The target is muconolactone Delta-isomerase from Actinomycetes.

Target sequence: MDFLVEIAVALPAGMPVAERAALLERERQRGSELRAAGTLERIWRLPGRLANVGIWTTPDAEALHAALTSLPVWPHAEITVTVLARHPLEGALDGEDRAAG

Starting nanobody binder, numbered sequentially along the chain: QVQLVETGGGLVQAGGSLRLSCAASGRTSPPFLMAWFRQAPGTEREFVALINYRGKTKYADSVKGRFVISRDNDKNMAYLQMNSLKSEDTAIYYCGATDNAAAKDVLRPSSYDYWGQGTQVTVSS

Backbone model:
């Protein structure tokens, strides 16, 4: 299944600079692991915000949730998930029979 | 019980080619990730290549451009096409698999839950 995922991160105002930098480095490393597995297929920065939107690919919603909660920024994240279905323009399977009514 | 079985190993001259196969039995759904690792005598298992169930691949730098991983989800198979083989490619090649889309380090053997018994590849000069 494919999911459109938006992640917006709101770190505590009083977080020390070194602690914030370490958290974001762990986040970068975790993102790289998910990309290596192909779980995180593509990701974009949302300009002007500590936020991104990406295409995530997992077998089901439970697998997606496990992947999202594994992010170091999870405790500070607001996440929006939109489930995506295959669009016929993506090369619909030729010869696939359609059920009559 | 999920079982992985590697085939296709053997002796080949340097510069030659070999194709390894890994069959996953005991399940109907394809594993999320399948990967090849290799182990030469006196070394730890090292990552060679991985492929997820959607066809996303990653390769170790030492094999990039020479090896091609692929899979057939309908047959629950993974393949490793090895071209331009070198003596340093001599090793036992293991197929690994996992269903964990949130695995922490997919380049490490510890991220894989199922393993085959391995197939020997020997590259002679």

Nothing here rests on measurement; every structure and outcome is predicted.

## Candidate 1: L33K and A101N

Binder L33, in CDR1, rests against target A37. Binder A101, in CDR3, touches target T58 and hydrogen-bonds through its backbone to T39. Does the L33K and A101N variant gain or lose affinity compared with the starting design?

Prediction: It loses a great deal, and the start remains the running best. No reliable pose emerges. Larger polar side chains may fit these close contacts poorly, but either substitution could be responsible.

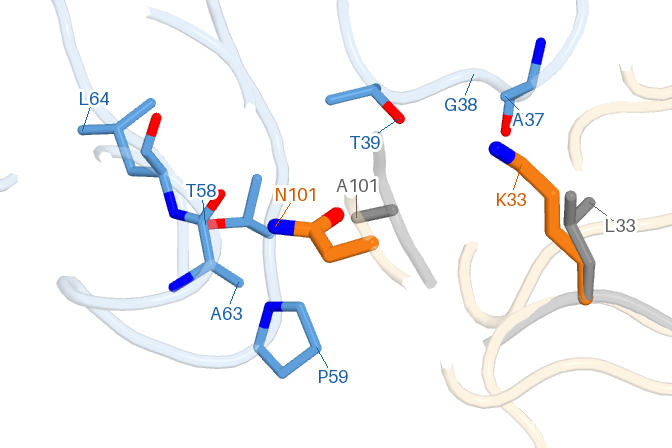
L33K and A101N are overlaid on the earlier pose near target A37, T39 and T58, with old side chains gray, new ones orange and target residues blue. In every panel, a dashed line is a polar contact in that particular model; a bond that most other predictions lack is treated as absent in the text.

## Candidate 2: K56S and V106I

Binder K56, in CDR2, touches target G38, while binder V106, in CDR3, meets target A36 and A37. After K56S and V106I, does the binder attach better?

Prediction: No, it attaches less well, and neither substitution is kept. Its placement is uncertain. Serine may be too short to reach the target loop, or isoleucine may crowd the helical alanines.

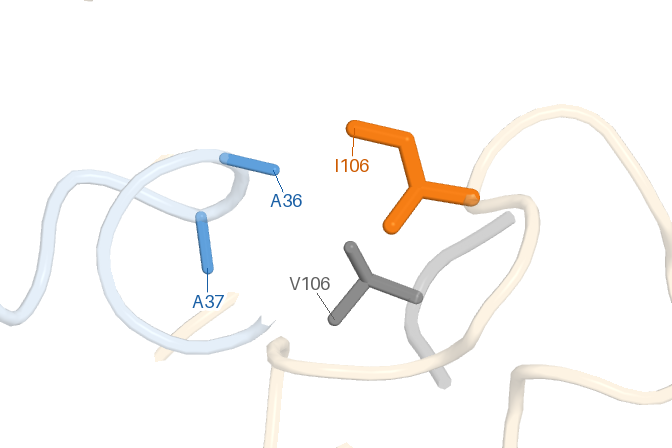
V106I is shown beside target A36 and A37.

## Candidate 3: Y53G and V106T

Binder Y53, in CDR2, hydrogen-bonds to the target backbone at M1 and T58 and touches T57. Binder V106 meets target A36 and A37. Would dropping the Y53G and V106T candidate mean missing a better binder?

Prediction: No, drop it; modelled binding declines. There is no dependable pose to inspect. Glycine removes the ring and its hydroxyl, and threonine brings polarity to a nonpolar contact, so both are plausible causes.

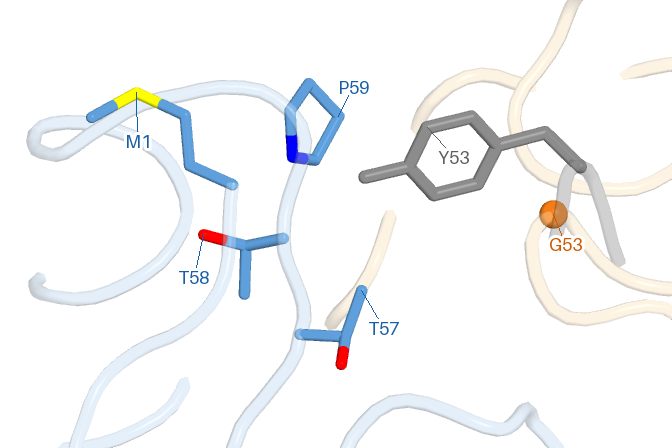
Y53G is shown with target M1, T57, T58 and P59.

## Candidate 4: K104Y and S110E

In the binder's CDR3, K104 only grazes target R30 and E33, and S110 makes no lasting contact. How do K104Y and S110E alter recognition of the target?

Prediction: Recognition improves, and both substitutions enter the running best. Binder Y104 lies against target R30 and E33, and binder Y53 gains contact with target P59. A broad ring probably covers the two long helical side chains better than flexible lysine does. Binder E110 has no steady contact, though an indirect contribution remains possible.

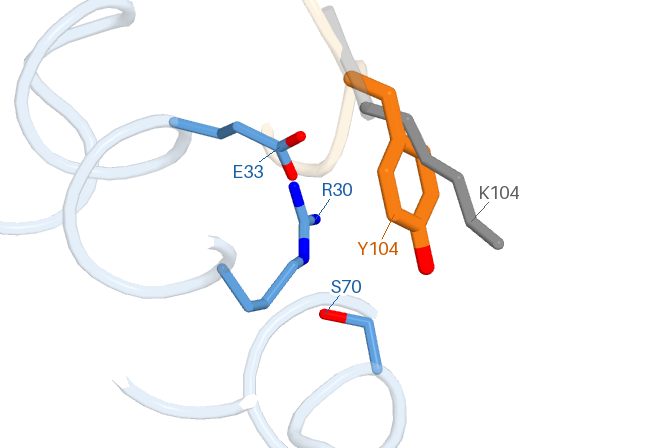
K104Y is shown with target R30, E33 and S70.

## Candidate 5: Y53D and R54E

Binder Y53 bonds to the target backbone and lies along T57, T58 and P59. Its neighbour R54 forms a salt bridge with target D2 and touches T57. Do Y53D and R54E raise or lower affinity?

Prediction: They lower it sharply, and the running best stands. No convincing complex forms in the model. Two acidic side chains probably repel target D2 where arginine attracted it, and the ring is lost as well.

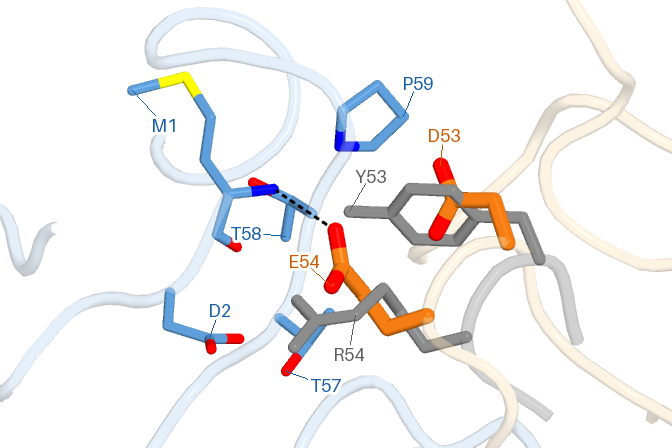
Y53D and R54E are shown near target M1, D2 and T57.

## Candidate 6: Y53R and A102G

Binder Y53 contacts target M1 and T57 through P59. Binder A102, in CDR3, touches target A67 and bonds through its backbone to R30. Does the binder attach better after Y53R and A102G?

Prediction: No, it attaches far less well, so both are discarded. The pose is unresolved. Arginine may be a poor stand-in for the ring, while glycine removes a methyl group and may loosen the loop.

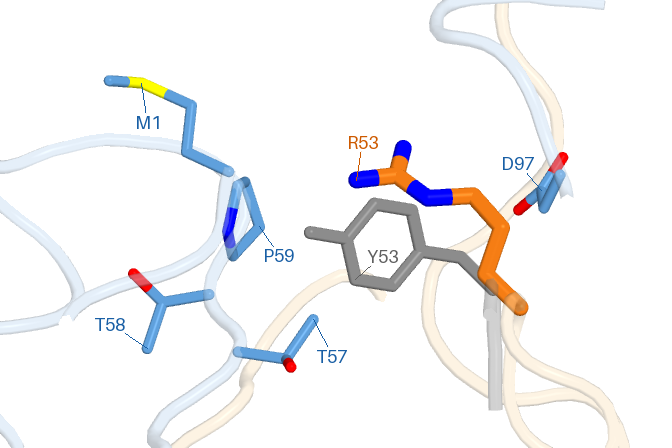
Y53R is shown with target M1, T57, T58 and P59.

## Candidate 7: L33W and Y53I

Binder L33 now only brushes target A37, while binder Y53 still bonds to the target backbone at M1 and T58. Would skipping L33W with Y53I mean overlooking a better binder?

Prediction: No, skip it; expected binding falls steeply. The binder finds no clear position. Tryptophan may be too bulky here, and isoleucine cannot make tyrosine's side-chain hydrogen bonds.

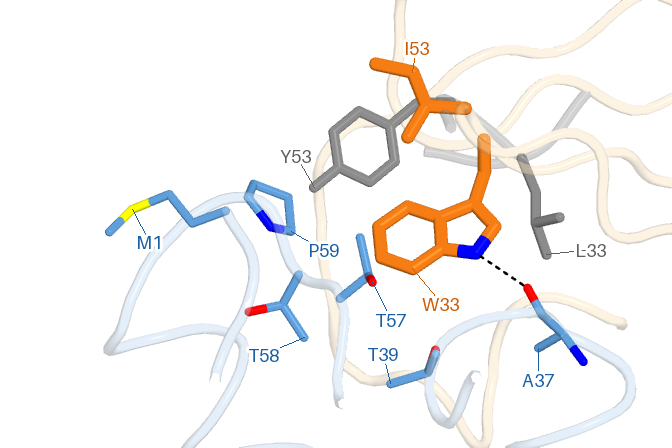
L33W and Y53I are shown near target M1, A37 and T58.

## Candidate 8: Y53G and A103K

Binder Y53 lies along target T57 through P59, and the backbone of binder A103, in CDR3, bonds to target R30. What do Y53G and A103K do to recognition?

Prediction: Recognition worsens greatly, and neither is carried forward. Without a trustworthy pose, the likely explanations are the missing ring and a new positive charge near target R30.

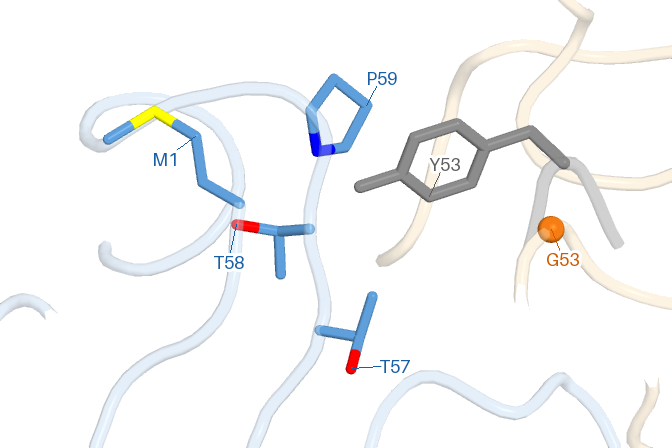
Y53G is shown beside target M1, T57, T58 and P59.

## Candidate 9: R54N and Y104E

Binder R54 pairs with target D2, and binder Y104 covers target R30 and E33. Does the R54N and Y104E variant gain or lose affinity against the running best?

Prediction: It loses heavily and is set aside, with no settled pose. Asparagine cannot form the salt bridge. Glutamate might attract target R30, but it gives up the ring and could repel target E33.

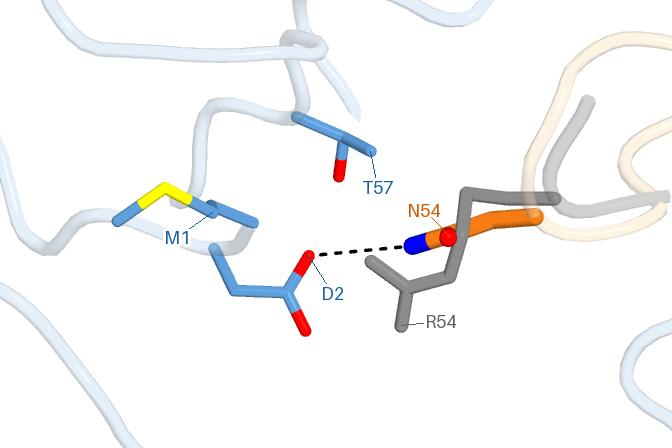
R54N is shown with target M1, D2 and T57.

## Candidate 10: K58E and A103P

Binder K58, in CDR2, skims target A36, and binder A103 bonds through its backbone to target R30. Can you say whether K58E and A103P help the binder attach?

Prediction: Yes, it attaches better, and both join the running best. Binder P103 keeps the backbone bond and adds contact with target A37. Binder E58 remains marginal, and Y53 loses its packing against target T58. Proline may stiffen the loop in a useful shape while adding nonpolar surface, although the charge reversal could also contribute.

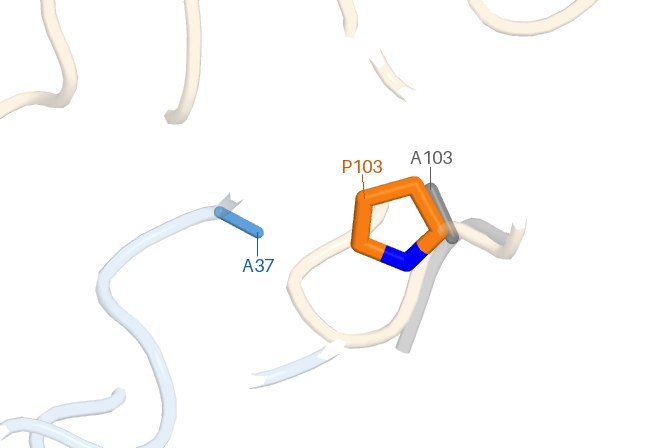
A103P is shown beside target A37.

## Candidate 11: P103I and Y104F

Binder P103 touches target A37 and bonds to R30, while binder Y104 rests on target R30 and E33. Would leaving out P103I with Y104F cost us a better binder?

Prediction: No, leave it out; computed binding declines. Binder I103 keeps the backbone bond but loses target A37, and binder F104 keeps target R30 but loses E33. Proline's shape, tyrosine's hydroxyl or both seem to matter.

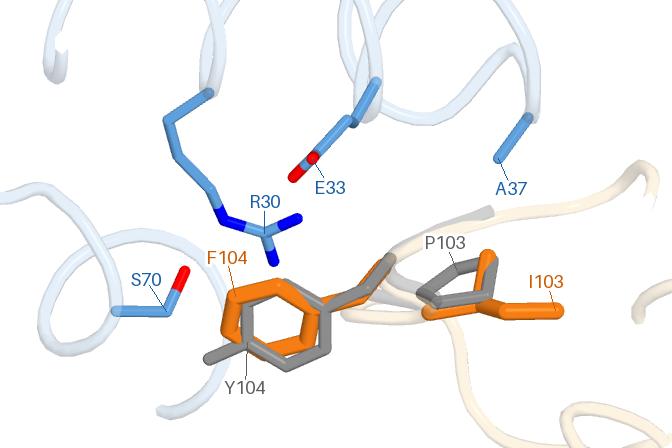
P103I and Y104F are shown with target R30, E33 and A37.

## Candidate 12: R54T and P103Y

Binder R54 makes the salt bridge to target D2, and binder P103 sits against target A37. How does recognition change with R54T and P103Y?

Prediction: It becomes much worse, and the running best is unchanged. No credible arrangement appears. Threonine lacks arginine's reach and charge, and tyrosine may be too large for the space proline fills.

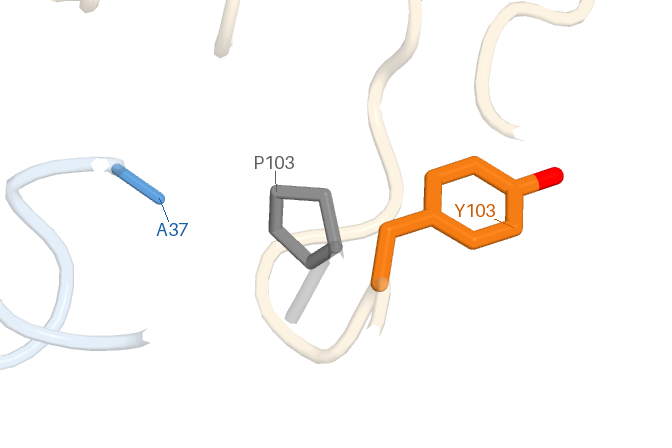
P103Y is shown beside target A37.

## Candidate 13: A102F and Y104A

Binder A102 touches target A67, and binder Y104 lies over target R30 and E33. Is affinity gained or lost with A102F and Y104A?

Prediction: Much is lost, so neither is kept. Binder F102 retains its backbone bond to target R30 and reaches A66 as well as A67, but binder A104 hardly meets target R30 or E33. The added contact may fail to repay the missing tyrosine, or phenylalanine may itself strain the fit.

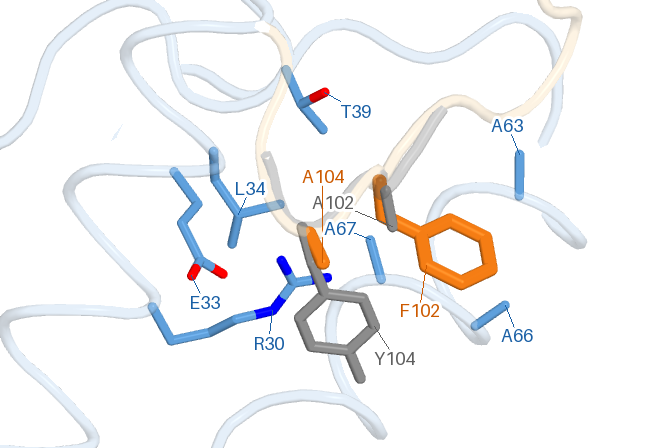
A102F and Y104A are shown with target R30, E33, A66 and A67.

## Candidate 14: N52T and L107R

Binder N52, in CDR2, hydrogen-bonds to the target backbone at A37. Binder L107, in CDR3, has no stable contact. After N52T and L107R, does the binder attach better than before?

Prediction: Yes, it attaches better, and this becomes the running best. Binder T52 trades the hydrogen bond for packing against target A37 and G38, while binder R107 makes no lasting contact. Elsewhere, binder F32 reaches target T57, binder R54 reaches target E41, and binder K56 bonds to the target backbone at R35. Binder Y53 loses its packing with target T57 and P59 and its bond to T58. Compact, branched threonine may let CDR2 settle differently, but neither substitution is tested alone.

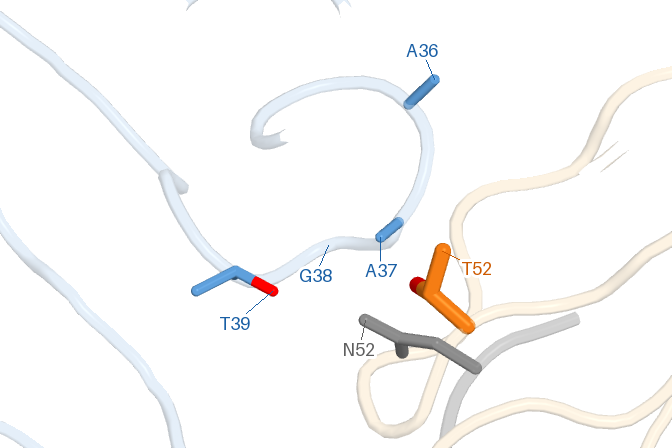
N52T is shown with target A36, A37, G38 and T39.

## Candidate 15: F32H and A101L

Binder F32, in CDR1, spans target T39, T57 and P59. Binder A101 touches target T58 and bonds to T39. Would passing over F32H with A101L mean missing a better binder?

Prediction: No, pass it over; modelled binding weakens. Binder H32 hydrogen-bonds to target T39 and the A37 backbone but leaves T57 and P59. Binder L101 adds packing against target T39 and A63. Binder A102 shifts from target A67 to E33 and L34, and binder P103 loses both target R30 and A37. The new contacts seem to come at the price of displacing CDR3.

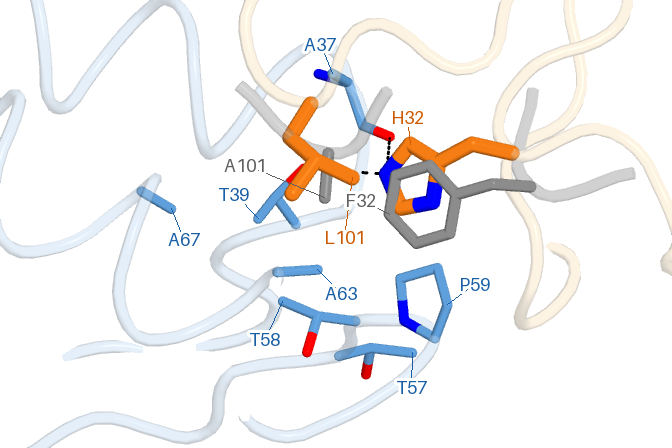
F32H and A101L are shown with target A37, T39, T58 and A63.

## Candidate 16: F32L and P103K

Binder F32 covers target T39, T57 and P59, while binder P103 engages target R30 and A37. How do F32L and P103K affect recognition?

Prediction: Recognition deteriorates severely, and both are rejected. The model cannot place the binder reliably. Leucine may cover the patch less well than a flat ring, and lysine frees the backbone while bringing positive charge near target R30.

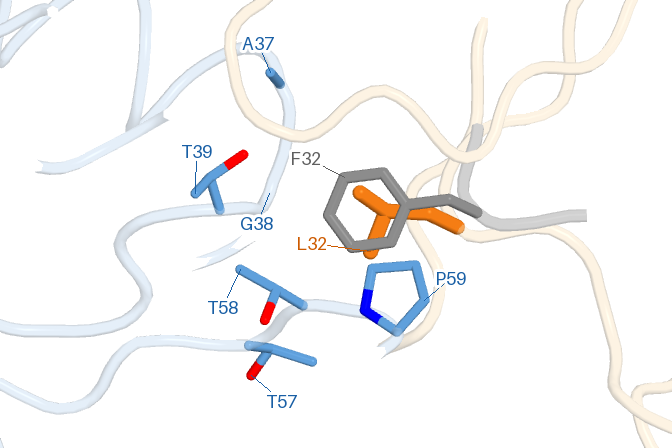
F32L is shown with target T39, T57 and P59.

## Candidate 17: E58N and Y104K

Binder E58 only grazes target A36, and binder Y104 now rests mainly on target R30. Does the E58N and Y104K variant gain or lose affinity?

Prediction: It loses affinity, and the running best stays. Binder N58 has no steady contact, and K104 merely brushes target R30 and E33, as it did at the start. Losing the ring is the likelier cause, though the two effects are not separated.

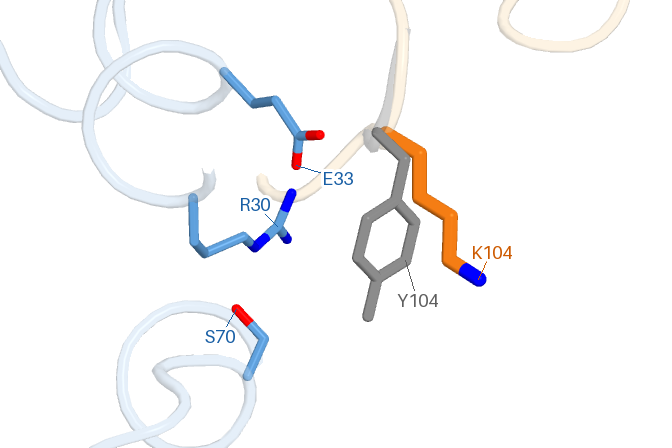
Y104K is shown with target R30, E33 and S70.

## What the predictions favor

The overall best is candidate 14, carrying N52T, K58E, A103P, K104Y, L107R and S110E. It is predicted to bind far better than the start, with a confidently modelled interface.

Final sequence: QVQLVETGGGLVQAGGSLRLSCAASGRTSPPFLMAWFRQAPGTEREFVALITYRGKTEYADSVKGRFVISRDNDKNMAYLQMNSLKSEDTAIYYCGATDNAAPYDVRRPESYDYWGQGTQVTVSS

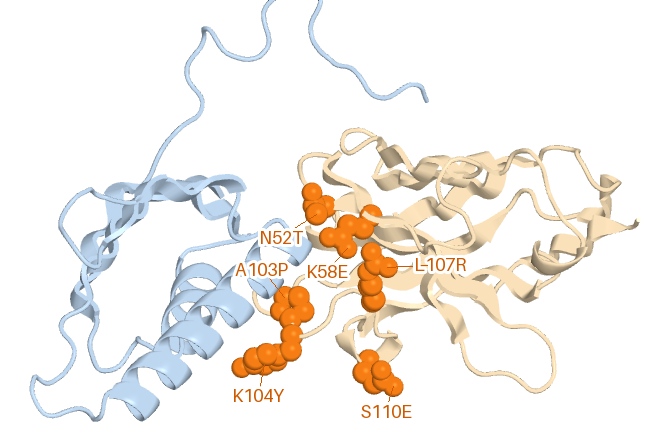
The final complex shows the target in pale blue and the binder in pale orange, with side chains that differ from the start as orange spheres.

In the binder's CDR3, the predictions favor compact residues followed by a ring. Binder A101, A102 and P103 make backbone bonds to target T39 or R30, binder Y104 lies on target R30, and binder V106 meets target A36 and A37. In CDR1, they favor aromatic F32 over target T39, T57 and P59. In CDR2, they favor small T52 against target A37 and G38, positive R54 opposite target D2, and long K56 reaching the target backbone at R35. Binder positions 58, 107 and 110 offer little direct contact.

Because substitutions come in pairs, advice on any single position is an inference. The predictions argue against removing the binder's positive charge at 54 or its rings at 32 and 104, and against bulky side chains at 101 to 103. Every candidate replacing binder Y53 also fares worse, although that residue is no longer a main contact in the final design.